# Side-chain changes in a minibinder against a Methylobacterium hemerythrin domain protein

The binder covers a largely helical surface of a hemerythrin domain-containing protein from Methylobacterium, where leucine-rich patches lie alongside polar and charged side chains. The starting design has 64 residues in two helices and their adjoining loops. All structures and outcomes here are computed predictions, and no binding was measured.

Target sequence: MSALQSLTYNVVSSLGDGTGIPEAELHDLIARHERLAHLCDQLEACADKLPVWPNEMEAGRLREALEAYVERAAEHEDLLVTQTFGRSLQSPLAEALIHHVDLRHIDDLIHAQDLIAALGTTPTANARISAETFGYMLRCFFAASRQAMVLEELAILMLGHESLTPDGKSLLINGLCRRVA

Starting binder sequence: MSEEIRELFLEALEKQYDSLDDIGELLDRIDPDDPEGAEARAELIEERKEDVEELMELIEEEEE

Predicted starting complex, target first:
């Protein structure tokens, strides 16, 4: 099944949802997180090689992946957790989780834009930042993004405990186990 | 919340705290090209560590 056919299937499935979390939207969330996790791994590998900069092809691939991340985030005005649980806040934990997930999303997008700009500069021709500065920008981004994914998945698992199916819970738990490992 | 889920949450949050702590130490030793940007990122890291501590405390207080 192509990625486009999967996306179409997810949209059709979400049209029938009631008050709970549609499994199609949960699968979409996990797919987005797996793509971001892969990007984080690539950025970490890049940071580990500094002061040897990525070549033009590698930098282009990283930049394109970051641009795709930013574009997809712009297509989703509200996070799944906010859409699903924002009107039923009943505890300090729920408020803390939703608040931090929302703020993290905004901050992560800003940092992605900074990295995109940094990857458009070659260190030999017109370098604007040191390898040390670039390395810390990379590490700030992938550490924050990994935390944001964990917090969002945790928030959905905790807040949706009674409305998630066993399959939905397993999907989230498996995602969390991959990030912790 | 089941004990197994609680343990998973706390383990995940502890690892995130450690990662943020390592990044914070790195930031203290780097002489950044943009000091204002570096200060903002350091503040963000500390804020995220506080968030993790707050969530861990709230999860430990849950009795379900």
């Amino acid at each position: 099944m192509s990625a486009l056919q999967s996306l179409t299937y997810n949209v059709v499935s979400s049209l029938g949802d009631g008050t709970g979390i549609p499994e199609a939207e949960l699968h979409d969330l996990i797919a987005r997180h797996e793509r971001l996790a892969h990007l984080c791994d690539q950025l970490e590998a890049c940071a580990d090689k500094l002061p040897v900069w990525p070549n033009e092809m590698e930098a282009g691939r990283l930049r394109e992946a970051l641009e795709a991340y930013v574009e997809r985030a712009a297509e989703h005005e509200d996070l799944l957790v906010t859409q699903t649980f924002g009107r039923s806040l009943q505890s300090p934990l729920a408020e803390a989780l939703i608040h931090h997930v929302d703020l993290r999303h905004i901050d992560d997008l800003i940092h992605a834009q900074d990295l995109i700009a940094a990857l458009g500069t070659t260190p030999t021709a017109n370098a604007r930042i040191s390898a040390e500065t670039f390395g810390y920008m990379l590490r700030c981004f992938f550490a924050a993004s990994r935390q944001a994914m964990v917090l969002e998945e945790l928030a959905i698992l905790m807040l949706g405990h009674e409305s998630l199916t066993p399959d939905g819970k397993s999907l989230l738990i498996n995602g969390l186990c991959r990030r912790v490992a | 919340m089941s004990e197994e889920i609680r343990e998973l949450f706390l383990e995940a949050l502890e690892k995130q705290y450690d990662s943020l702590d390592d990044i914070g130490e790195l930031l203290d030793r780097i002489d950044p090209d943009d000091p204002e940007g570096a200060e903002a990122r350091a503040e963000l890291i500390e804020e995220r560590k506080e968030d993790v501590e707050e969530l861990m405390e709230l999860i430990e207080e849950e009795e379900e």

Each design changes binder residues in the reference, the best design so far, which is initially the starting sequence.

(1) Carrying Leu8Lys, the modelled complex appears less stable than the reference. Leu8, in the binder's first helix, rests against target Ile173 and Leu176, whereas the variant cannot be placed reliably. A charge is probably unwelcome among these nonpolar side chains, and leucine stays.

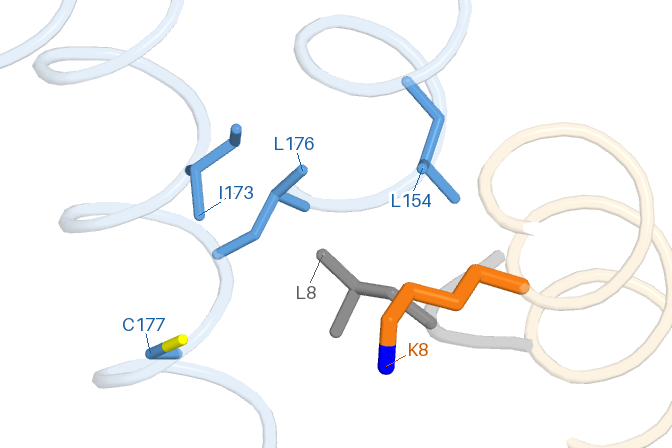
Leu8Lys near target Leu154, Ile173 and Leu176, with the old side chain gray, the new one orange and target residues blue. Here and below, any dashes link polar atoms that lie close in one sampled model; the discussion ignores those that don't recur across predictions.

(2) For the Phe9Ile + Asp33Glu + Arg41Gln variant, the predicted strength of binding persists. Ile9 touches target Leu154 and Met158, as phenylalanine does. In the binder's connecting loop, Glu33 keeps a hydrogen bond to the target's Ser130 backbone but loses those to the Ser130 and Thr133 side chains. In the second helix, Gln41 gives up target Cys140 and adds a hydrogen bond to Tyr136. Gains and losses may cancel, and the reference stands.

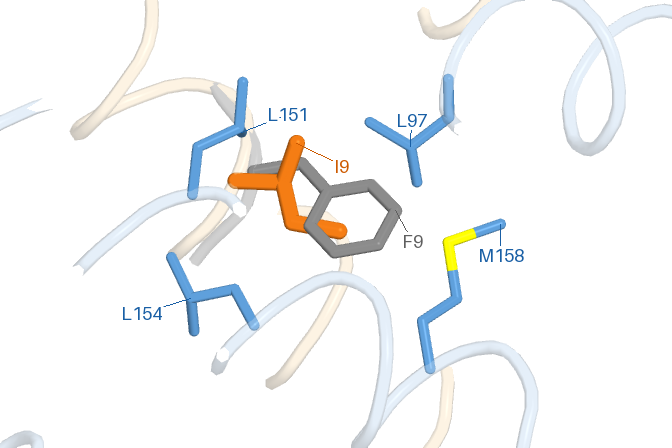
Phe9Ile near target Leu154 and Met158, with the old binder laid onto the new pose.

(3) Ile30Val + Arg41Leu leaves the binder's predicted hold on the target far looser. In the reference, binder Ile30 and Arg41 both lie against target Tyr136, and Arg41 also reaches Cys140. The variant has no dependable placement. Shortening both side chains may remove support around the tyrosine, but neither change can be blamed alone, and both are dropped.

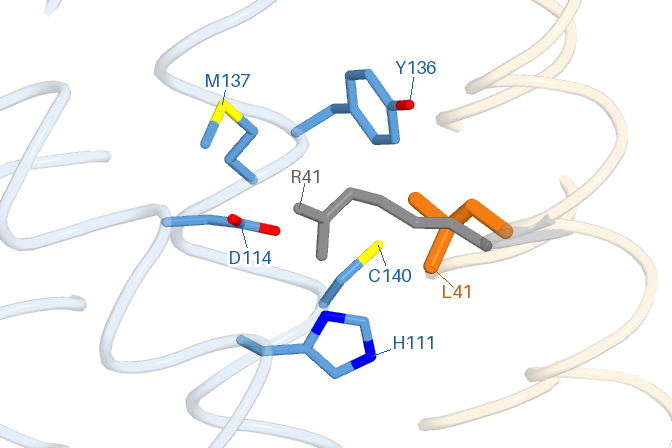
Arg41Leu near target Tyr136 and Cys140, with the variant laid onto the earlier design's pose.

(4) Carrying Asp33Glu alone, the modelled complex appears more stable than the reference. The longer loop side chain again keeps only the backbone hydrogen bond to target Ser130, so local contacts do not explain the gain. It may arise elsewhere: binder Ile5 and Leu8 pick up target Leu157 and Val180, while target Arg104 gains a hydrogen bond with binder Gln16 and is no longer close to the like charge of binder Arg48. This design becomes the reference.

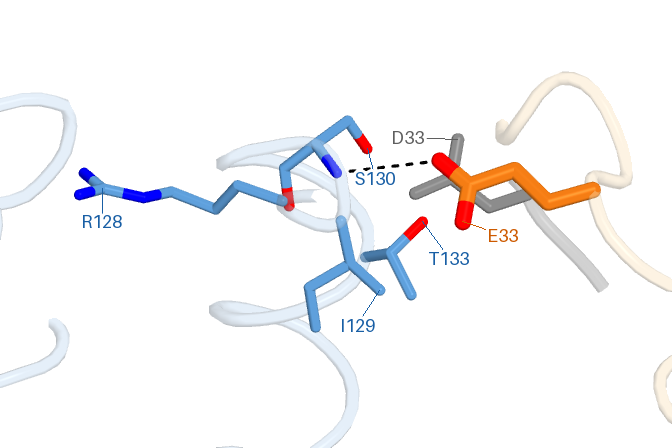
Asp33Glu near target Ser130 and Thr133.

(5) For the Ser19Asn + Ile23Met variant, the predicted strength of binding grows. In the first helix, Asn19 trades serine's hydrogen bond with target Gln147 for one with the Cys140 backbone, and touches Ala144. Binder position 23 moves from target Tyr136 to His111 and Cys140. The whole binder shifts, its Gln16 switching from target Arg104 to His100. An amide and a flexible nonpolar chain plausibly suit this new seating, and the pair is carried forward with shared credit.

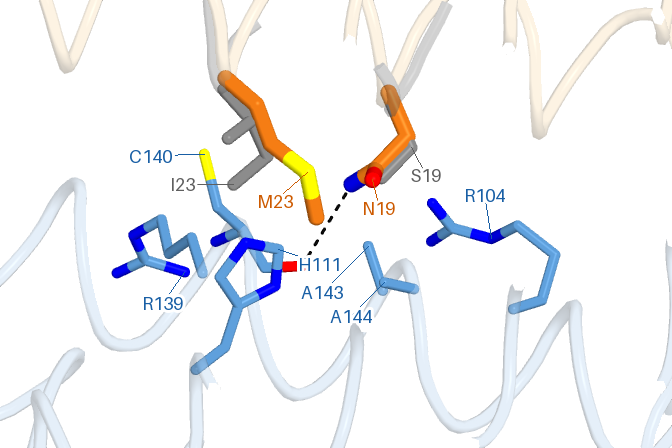
Ser19Asn + Ile23Met near target His111, Cys140 and Ala144, with the old binder laid onto the new pose.

(6) Ile5Leu + Lys15Arg + Ile59Val leaves the predicted hold tighter than in the reference. Binder Ile5 has no consistent partner in the shifted pose, whereas Leu5 meets target Met158. Binder Arg15 and Val59 keep their predecessors' contacts with target Gln147 and Leu93, respectively. The added nonpolar contact early in the first helix is a possible cause, though it is not isolated. All three changes enter the reference.

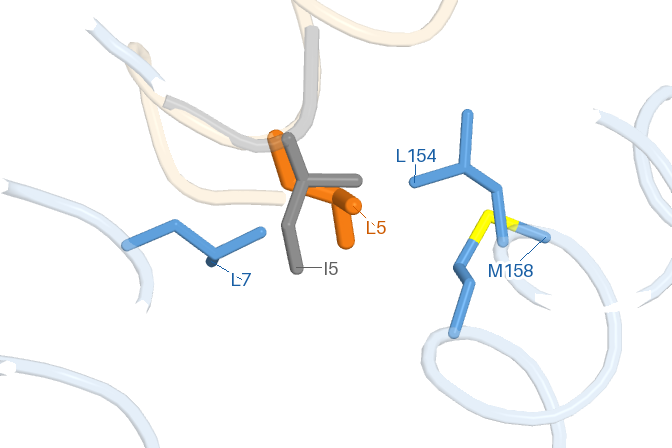
Ile5Leu near target Leu7, Leu154 and Met158.

(7) Carrying Ala12Tyr + Arg15Gln, the computed complex appears less stable than the reference. Binder Ala12 only grazes target Val150, Leu151 and Leu154, while Tyr12 presses on Val150 and Leu154. Binder Gln15 loses target Gln147. The pose shifts, breaking the bond between binder Gln16 and target His100. The bulky ring may displace the first helix, or the lost arginine may matter, and neither change is kept.

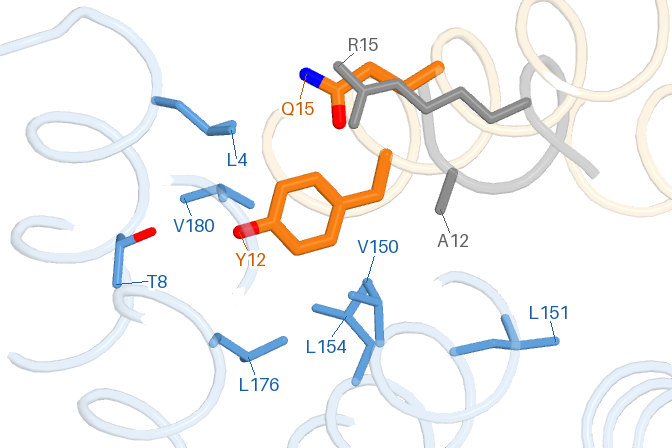
Ala12Tyr + Arg15Gln near target Val150, Leu151 and Leu154.

(8) For the Pro32Gly + Leu58Met variant, the expected strength of binding shrinks. Loop position 32 has no lasting target contact with either residue. In the second helix, Met58 adds target Ala96 to leucine's partners, Pro92 and Leu93, but binder Asn19 loses its bond to target Cys140. Glycine could loosen the loop, although this design cannot separate the two changes. The reference stands.

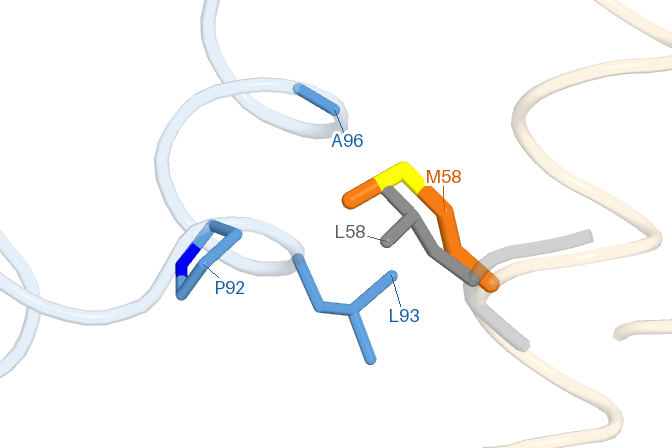
Leu58Met near target Pro92, Leu93 and Ala96.

(9) Glu25Arg + Leu55Tyr leaves the modelled hold far looser. In the first helix, Arg25 replaces glutamate's packing against target Tyr136 with a hydrogen bond. In the second, Tyr55 keeps target Ala96 and His100 but loses Leu97. Binder Met23 and Leu26 also leave target Cys140. The charge reversal, an oversized ring or both may be responsible, and the pair is discarded.

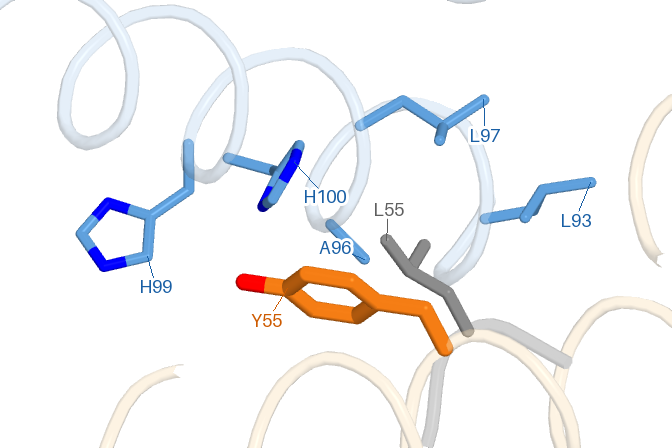
Leu55Tyr near target Ala96, Leu97 and His100.

(10) Carrying Glu7Trp + Arg48Phe, the modelled complex appears far less stable than the reference. Binder Glu7 touches target Ala3, but Trp7 finds no steady partner. In the second helix, Phe48 still meets target Leu103 but cannot form arginine's salt bridge with Asp107. Setting a nonpolar ring against that carboxylate is probably costly, though the tryptophan may contribute. Neither change is retained.

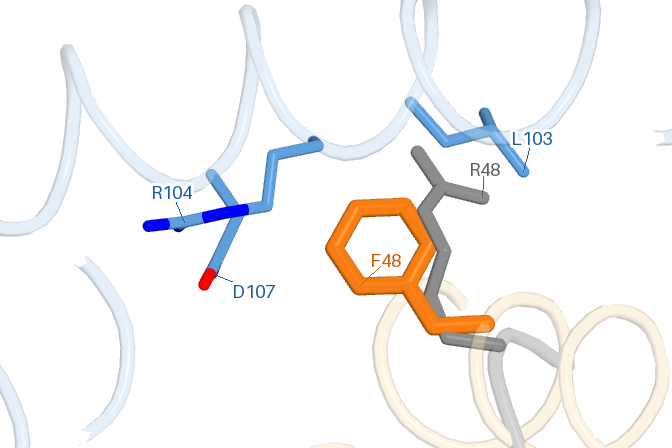
Arg48Phe near target Leu103, Arg104 and Asp107.

(11) For the Glu62Tyr variant, predicted binding weakens. Near the binder's C-terminus, both side chains lie against target Leu93, so the contacts offer no explanation. Glutamate stays.

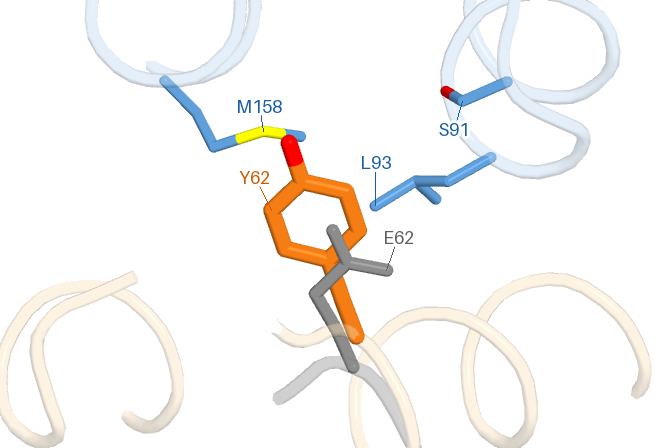
Glu62Tyr near target Ser91, Leu93 and Met158.

(12) Glu4Leu + Leu5Val leaves the computed hold looser than in the reference. Binder position 4 loses target Ser6 and Leu7, and the shorter Val5 no longer reaches target Met158. Binder Phe9 also loses target Ala155. The start of the first helix seems to need side chains with enough reach, and the reference is kept.

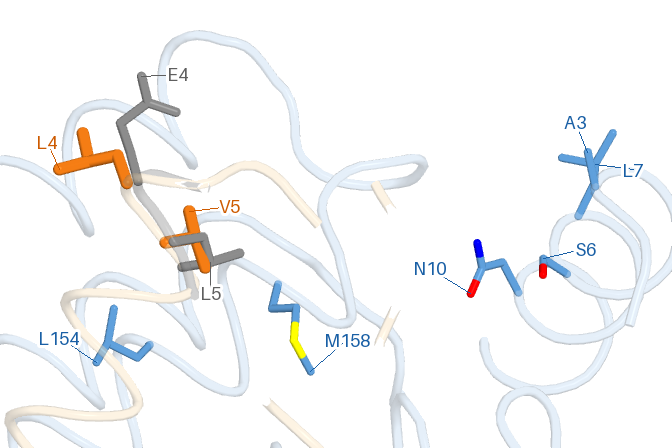
Glu4Leu + Leu5Val near target Ser6, Leu7 and Met158.

(13) Carrying Phe9Ile, the modelled complex appears about as stable as the reference. Binder Phe9 touches target Leu97, Leu151, Leu154, Ala155 and Met158, of which Ile9 keeps Leu154 and Met158. These may suffice, or new contacts from binder Asn19 and Leu20 to target Arg104 may compensate. With no clear gain, phenylalanine stays.

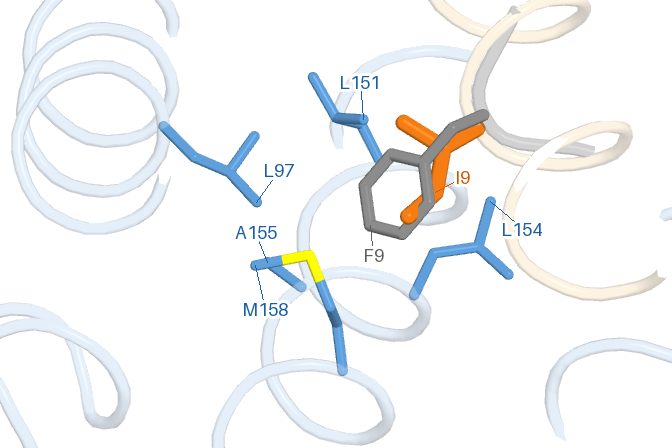
Phe9Ile near target Leu97, Leu151, Leu154, Ala155 and Met158.

(14) For the Leu58Met variant, the predicted strength of binding shrinks. As in design 8, methionine adds target Ala96 to Pro92 and Leu93, but here it is unfavorable without any loop change. Branched leucine may fit this patch better than a more flexible chain, and it is retained.

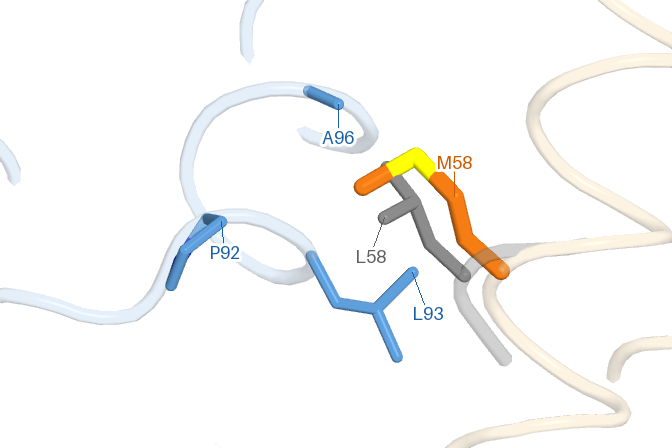
Leu58Met beside target Pro92, Leu93 and Ala96.

(15) Glu14Gln + Leu44His + Glu62Tyr leaves the expected hold looser. Binder position 14 has no regular partner before or after, His44 loses leucine's glancing contact with target Asp107, and Tyr62 stays on target Leu93. Binder Met23 and Leu26 lose target His111 and Cys140, respectively. Glu62Tyr is unfavorable alone and could account for the decline, so the other changes remain unresolved. None is adopted.

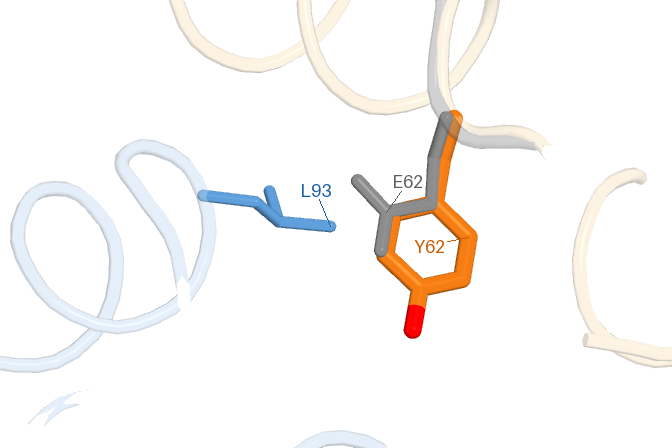
Glu62Tyr beside target Leu93.

The best design overall is design 6, which carries Ile5Leu + Lys15Arg + Ser19Asn + Ile23Met + Asp33Glu + Ile59Val. It is predicted to bind far better than the start, with a confidently modelled interface.

Final binder sequence: MSEELRELFLEALERQYDNLDDMGELLDRIDPEDPEGAEARAELIEERKEDVEELMELVEEEEE

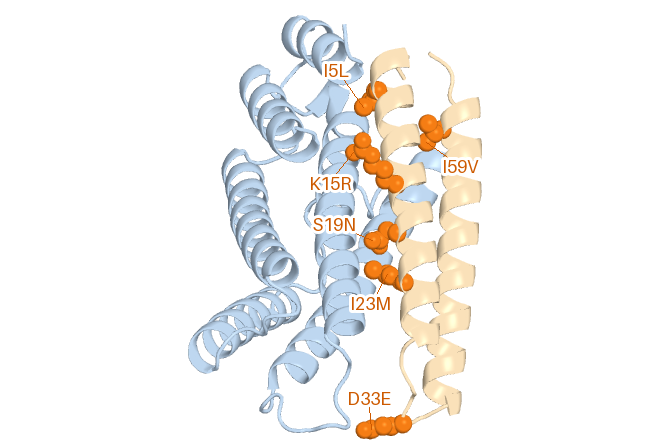
The whole final complex, with the target pale blue, the binder pale orange and side chains that differ from the start as orange spheres.

The predictions favor nonpolar side chains near both ends of the binder. Its Leu5, Leu8 and Phe9 cover the target patch around Leu154 and Met158, with isoleucine tolerated at position 9. Its Leu55, Leu58 and Val59 cover the target helix from Pro92 to His100. Farther along the first helix, Met23 and Leu26 supply nonpolar contacts to target Cys140.

Elsewhere, the predictions favor matched polar partners. The amides of binder Gln16 and Asn19 bond to target His100 and the Cys140 backbone, while binder Arg29, Arg41 and Arg48 pair with target Glu132, Asp114 and Asp107, respectively. Binder Glu33 is favored when introduced, although it lies outside the final interface.

The binder changes that the predictions disfavor individually are lysine at 8, methionine at 58 and tyrosine at 62. Aromatic rings at 7, 12, 48 and 55, valine at 5 and leucine at 41 also warrant caution, though each is tested only alongside another change that may share the blame.